# Substitutions in a minibinder against an EF-Tu/EF1A C-terminal domain protein

The target is a translation elongation factor EFTu/EF1A C-terminal domain-containing protein from Gammaproteobacteria.

Target sequence: MTKYEEFTDYHLSAKVFVIETEFGGRKGPIFDDYRGQFLWHIDGETCTDWDARYVFEGGQVAPGESAMCKIVVSNNLIKYSGGNFPEGAQFGIREGSRVVAVGVIESSKVPNA

Starting binder: MDELEEMKELVENFLKQYSKLMKMLKSGKFSEEKKEKLEEVAEIMGPFLNQLELYVVRKRKKQ

Modelled complex:
Amino acid sequence: MTKYEEFTDYHLSAKVFVIETEFGGRKGPIFDDYRGQFLWHIDGETCTDWDARYVFEGGQVAPGESAMCKIVVSNNLIKYSGGNFPEGAQFGIREGSRVVAVGVIESSKVPNA
Amino acid sequence: MDELEEMKELVENFLKQYSKLMKMLKSGKFSEEKKEKLEEVAEIMGPFLNQLELYVVRKRKKQ
Repeated sequence: MTKYEEFTDYHLSAKVFVIETEFGGRKGPIFDDYRGQFLWHIDGETCTDWDARYVFEGGQVAPGESAMCKIVVSNNLIKYSGGNFPEGAQFGIREGSRVVAVGVIESSKVPNA
Repeated sequence: MDELEEMKELVENFLKQYSKLMKMLKSGKFSEEKKEKLEEVAEIMGPFLNQLELYVVRKRKKQ
């Protein structure tokens, strides 16, 4: 089994699109156990980035590609969101002042508060 | 740099990324498959950028 298939202790499943290098994204692929900041907003009042860990279907995803992704988010984000990560919600992934990927929630294992 | 200033810089850069993507889409120099993929990405980027911009505006008013 792949690392992705074996990884069950995660919070979110999402489709992630890595922004192409020519649009200001990364120069190289993102690999499993990536730790880029999970960029999330809560009702437009709280839009912060949070520690996260990412595991990709296929083990990596290059600029201009997409992949399904299993995400572990921070406990603080779960608390502040009230566990609310609805299917179809958009999020970002950033490195400093650069958005390197965008994504859409496919499912959440986090209980709603 | 405080969190609000970092977010302003992020939003400015993200706007540049989105604007470049939209400009390239208007050029029409892609295969149909590539165009569809870029359009899908743009449909995610646009609404998300709007939410980030709204956050920055609201935080500036609270300061």

All structures and outcomes here come from computed predictions, not from measurements.

## M7V

Q: Can the M7V mutant out-bind the starting design?

A: No, it is predicted to fall short. Met7, on the binder's first helix, rests against target Leu39, whereas valine only grazes target Cys47. The shorter side chain probably lacks the reach.

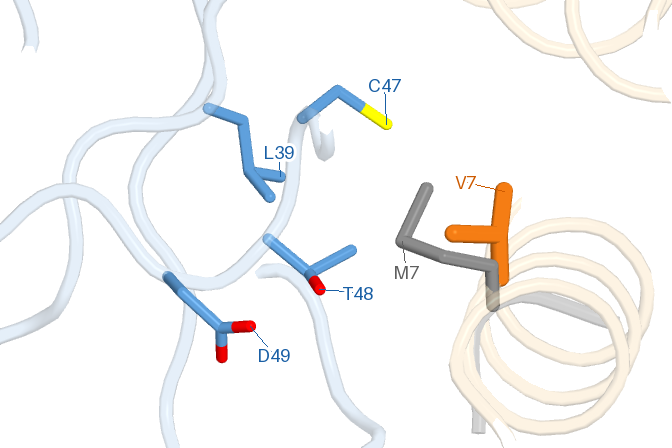
M7V, with the old side chain in gray, the new one in orange, and target residues including Leu39 and Cys47 in blue. Only one of the repeated predictions is pictured each time, with dashes for its possible hydrogen bonds; only those that persist from model to model count as bonds in the text.

## E40N

Q: Does E40N favor or disfavor binding?

A: It is predicted to disfavor binding. Glu40, on the binder's second helix, touches target Phe17 and forms a salt bridge with target Lys15. Neutral asparagine keeps only the ring contact, suggesting that the charge matters.

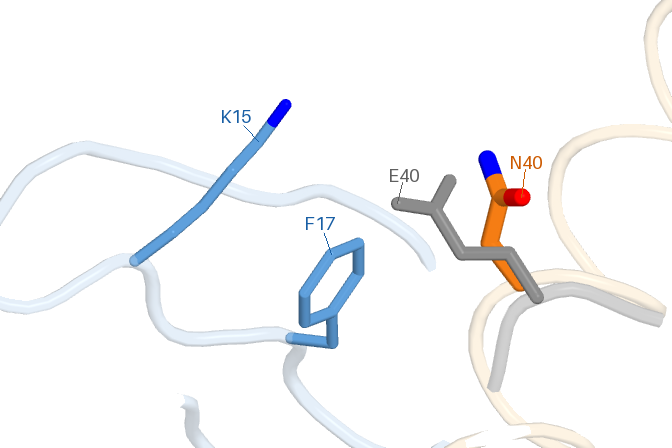
E40N beside target Lys15 and Phe17.

## V41Q

Q: What is the expected affinity change for V41Q?

A: An increase. Like valine, glutamine sits against target Phe17, but it also hydrogen-bonds to target Glu20. That bond may outweigh the contacts lost with target Glu22 and Phe23. This mutant becomes the parent sequence, the base for further substitutions.

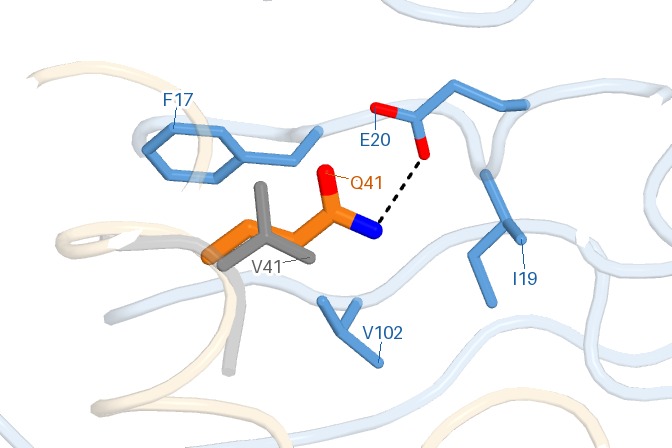
V41Q with target Phe17 and Glu20.

## K37R

Q: Should I worry that K37R might wreck binding?

A: No, it is predicted to enhance binding, and it is kept. Binder Lys37 forms a salt bridge with target Glu65, while arginine hydrogen-bonds to the backbone of target Gly64. Both are positive, so the gain may reflect arginine's reach and bonding geometry.

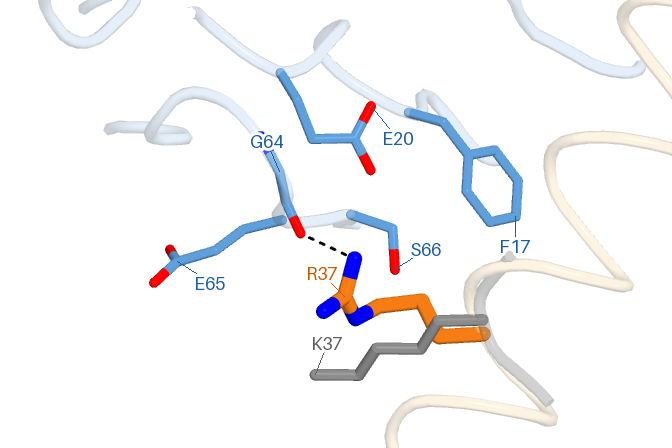
K37R near target Glu20, Gly64 and Glu65.

## Q17M

Q: Can Q17M out-bind the parent sequence?

A: No, the prediction is a tie, so binder Gln17 stays. It touches target Ile19 and hydrogen-bonds to the target backbone at Gly24 and Val99. Methionine gives up those bonds but lies against target Ile19, Gly24 and Arg98, which may compensate.

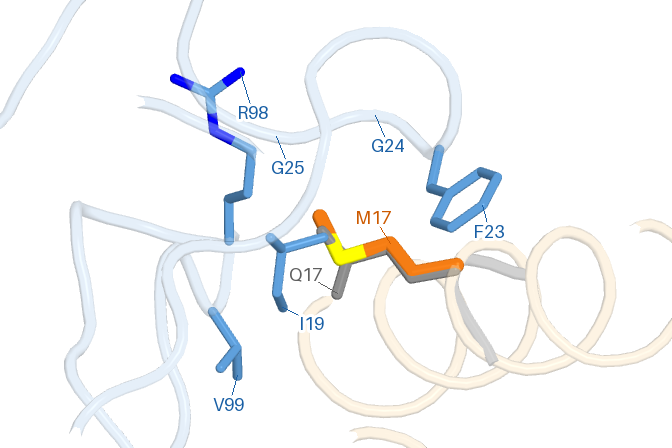
Q17M among target Ile19, Gly24, Arg98 and Val99.

## Q41S

Q: Does Q41S help or hinder binding?

A: It greatly hinders predicted binding. Serine still touches target Phe17 but loses the hydrogen bond to target Glu20, and new contacts elsewhere do not rescue it. Polarity alone seems insufficient without glutamine's length.

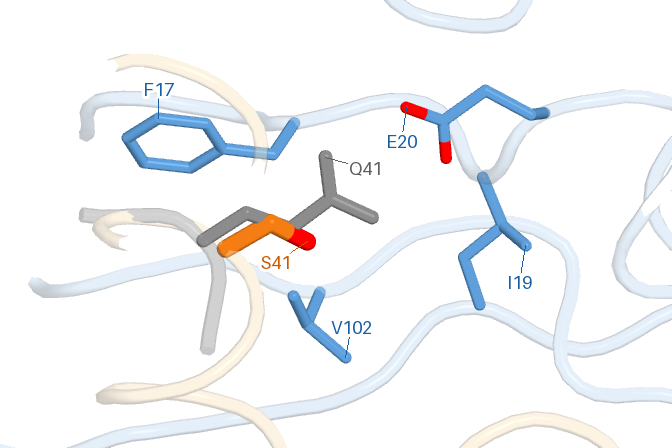
Q41S with target Phe17 and Glu20.

## L21M/L52W/R58N

Q: How is affinity expected to change with L21M/L52W/R58N?

A: It drops sharply. Binder Met21 still meets target Phe23. Binder Trp52 extends beyond leucine's partner, target Leu39, to target Trp40, His41 and Thr48. Binder Asn58 loses arginine's faint contact with target Asp43 and Gly44. Tryptophan's bulk may shift the fit, but no substitution can be blamed individually.

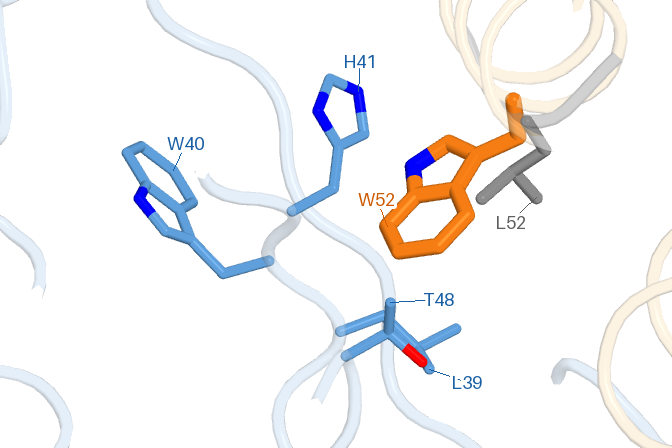
L52W with target Leu39, Trp40, His41 and Thr48.

## Q17F

Q: Is there reason to fear that Q17F harms binding?

A: Yes, binding is predicted to worsen severely. Glutamine bonds to the target backbone at Gly24 and Val99, but the phenylalanine mutant cannot be placed reliably, so its contacts are unknown. A rigid ring may not fit where flexible methionine does.

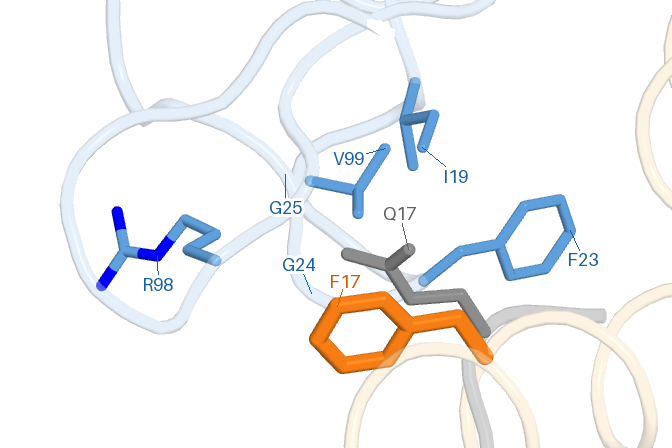
Q17F near target Ile19, Phe23, Gly24 and Val99.

## F14L/Q17A/Q51A

Q: Can F14L/Q17A/Q51A bind more tightly than the parent sequence?

A: No, it is computed to be about level and is set aside. Binder Leu14 keeps target Val99 but loses Ile19 and Val102. Binder Ala17 swaps glutamine's contacts for target Phe23, and binder Ala51 trades a hydrogen bond to target Gln90 for contact with target His41. A new salt bridge from binder Arg58 to target Glu45 may offset some losses.

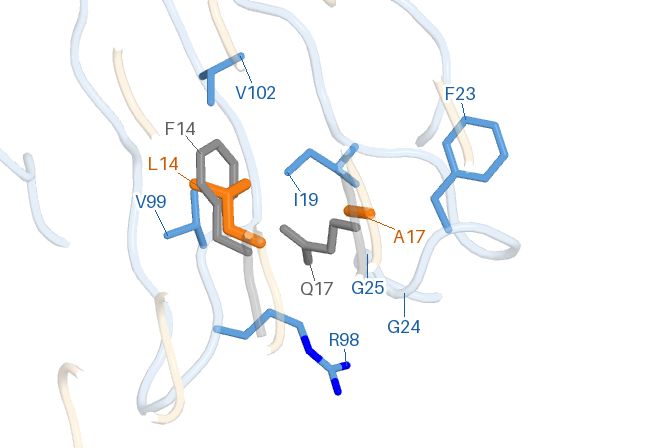
Q17A and F14L with target Ile19, Phe23, Val99 and Val102.

## E6D

Q: Is E6D favorable or unfavorable for binding?

A: Neither, by prediction, so the parent sequence stands. Binder Glu6 forms a salt bridge with target Arg94, which the shorter aspartate only brushes. Close pairing here seems dispensable.

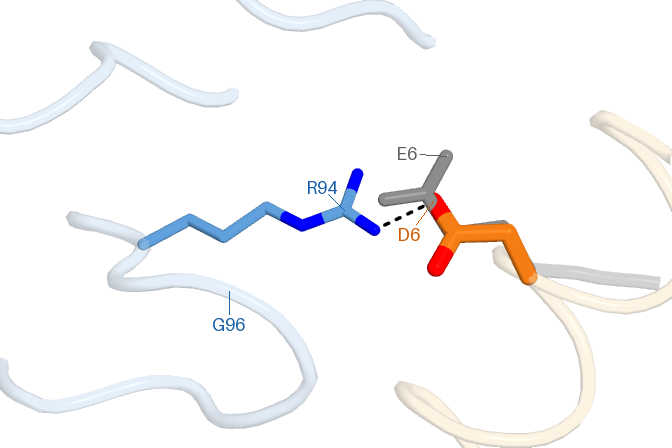
E6D beside target Arg94.

## K20R

Q: What affinity change is expected from K20R?

A: None to speak of, and binder Lys20 stays. Both side chains lean on target Phe23. Arginine adds a hydrogen bond to that residue's backbone, with no evident benefit.

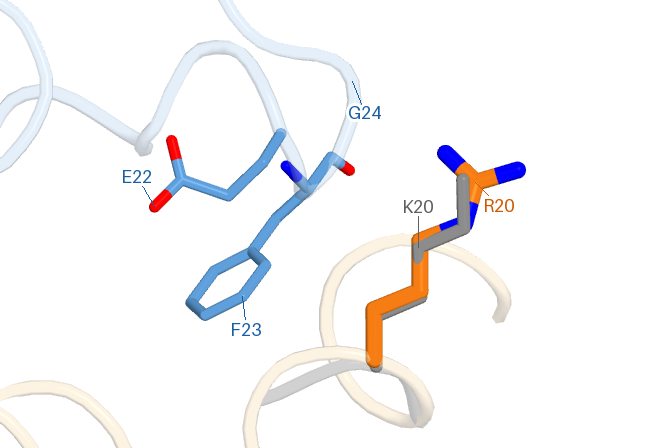
K20R with target Glu22, Phe23 and Gly24.

## Y55H

Q: Should I be concerned that Y55H could spoil binding?

A: No, it seems to leave predicted binding alone. Binder Tyr55 covers target His41, Glu45 and Thr46, while the smaller histidine keeps only Thr46. The wider coverage apparently adds little, though tyrosine is retained.

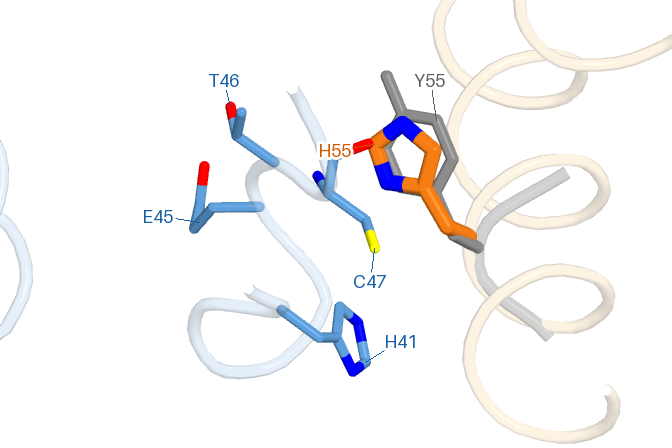
Y55H near target His41, Glu45 and Thr46.

## E6D/M24H/I44V

Q: Can E6D/M24H/I44V out-bind the parent sequence?

A: Yes, it is predicted to, and all three carry forward. Binder Asp6 loosens the contact with target Arg94, and binder His24 replaces methionine against target Phe23. Binder Val44 keeps target Phe17, Gln90, Val102 and Gly103 but here loses Val104. Binder Met45 gains contact with target Ile19, hinting at a subtle resettling. E6D alone was neutral, but the effects of M24H and I44V cannot be separated.

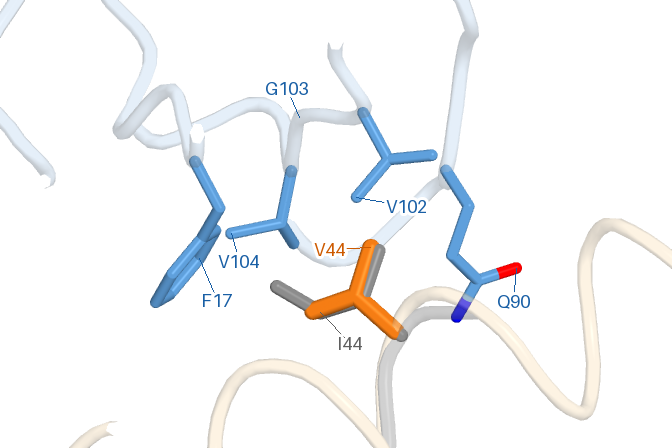
I44V among target Phe17, Gln90, Val102 and Val104.

## L10N

Q: Does L10N work for or against binding?

A: It favors predicted binding and joins the parent sequence. Binder Leu10 nestles among target Leu39, Arg94, Ser97, Arg98 and Val99, a patch that asparagine only skims. These local contacts do not explain the gain. The first helix may reseat, since binder Glu3 picks up target Cys47 and Thr48, and binder Met7 picks up target Leu39.

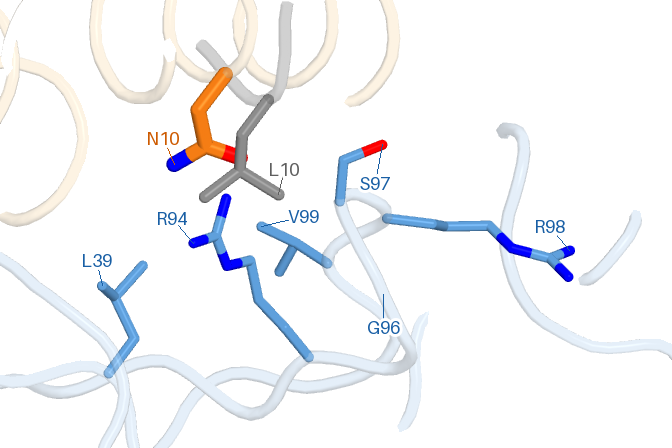
L10N with target Leu39, Arg94, Ser97 and Val99.

## Q17V

Q: What is Q17V expected to do to affinity?

A: Decrease it. Valine touches target Ile19 and Phe23 but cannot make glutamine's hydrogen bonds, and binder Glu3 loses its hold on target Thr46 and Cys47. Methionine and alanine, the latter in combination, were tolerated earlier without those bonds, so valine's branched shape, less suited to a helix, may contribute.

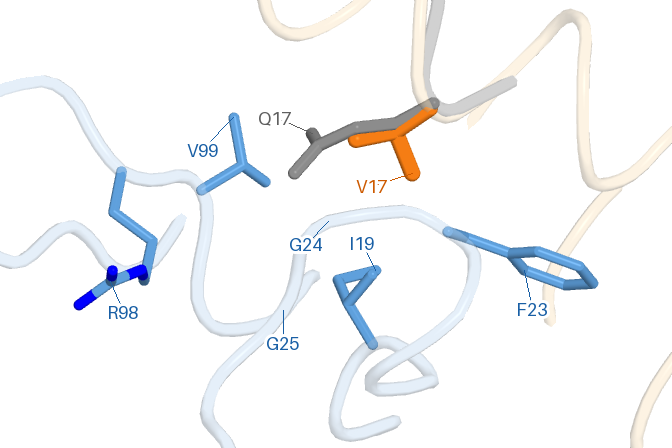
Q17V near target Ile19, Phe23, Gly24 and Val99.

## R37L

Q: I'm worried that R37L might damage binding. Should I be?

A: No, predicted binding is about the same, and binder Arg37 stays. In this parent sequence it forms a salt bridge with target Glu20, bonds to the backbone of target Gly64 and lies along Gly64 to Ser66. Leucine touches only target Glu65. Binder Lys34 takes over the backbone bond and binder Gln51 bonds to target His41, possibly making up the difference.

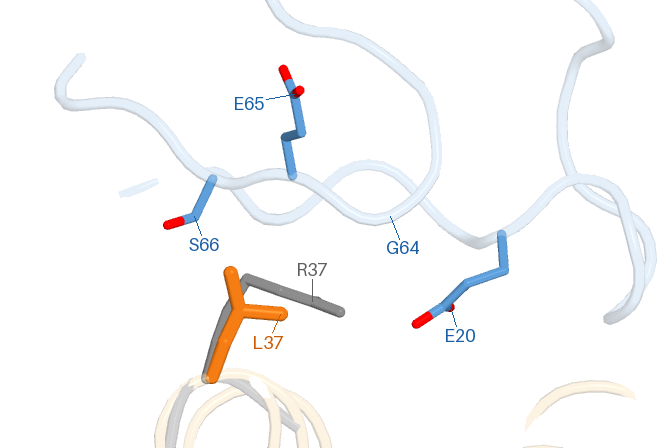
R37L with target Glu20, Gly64, Glu65 and Ser66.

## The resulting design

The best design carries E6D/L10N/M24H/K37R/V41Q/I44V. It is predicted to bind far better than the starting design, and its interface is modelled with confidence.

Final binder: MDELEDMKENVENFLKQYSKLMKHLKSGKFSEEKKERLEEQAEVMGPFLNQLELYVVRKRKKQ

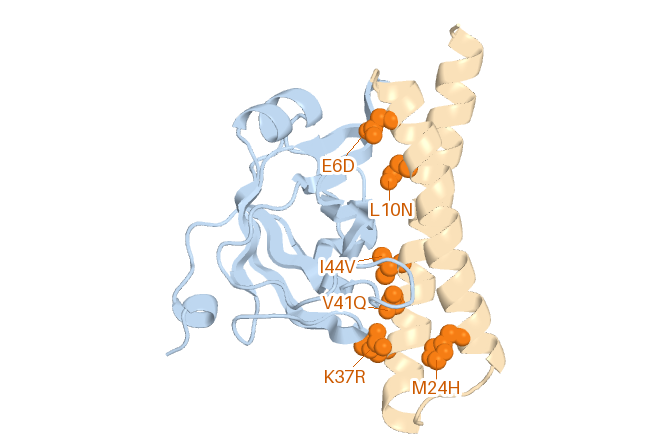
The final complex, with the target in pale blue, the binder in pale orange and the substituted side chains as orange spheres.

## What this target wants from a binder

The predictions favor a nonpolar center against the target's strands. Binder Phe14, Val44, Met45 and Phe48 cover a surface that includes target Phe17, Leu39, Val99 and Val102, although positions 45 and 48 were never varied. Binder Lys20, Leu21 and His24 gather around Phe23 in a target loop.

The clearest polar preferences are a negative charge at binder position 40, for target Lys15, and a long hydrogen-bond donor at 41, for target Glu20. Elsewhere on the binder, the predictions favor methionine over valine at 7, asparagine over leucine at 10, and flexible glutamine or methionine at 17. Arginine beats lysine at 37, yet leucine does about as well, so charge there appears optional. Either acid serves at 6, and aspartate does form the salt bridge to target Arg94 in the final model.

The predictions argue against shortening binder positions 7, 40 or 41, placing phenylalanine or valine at 17, and combining L21M/L52W/R58N.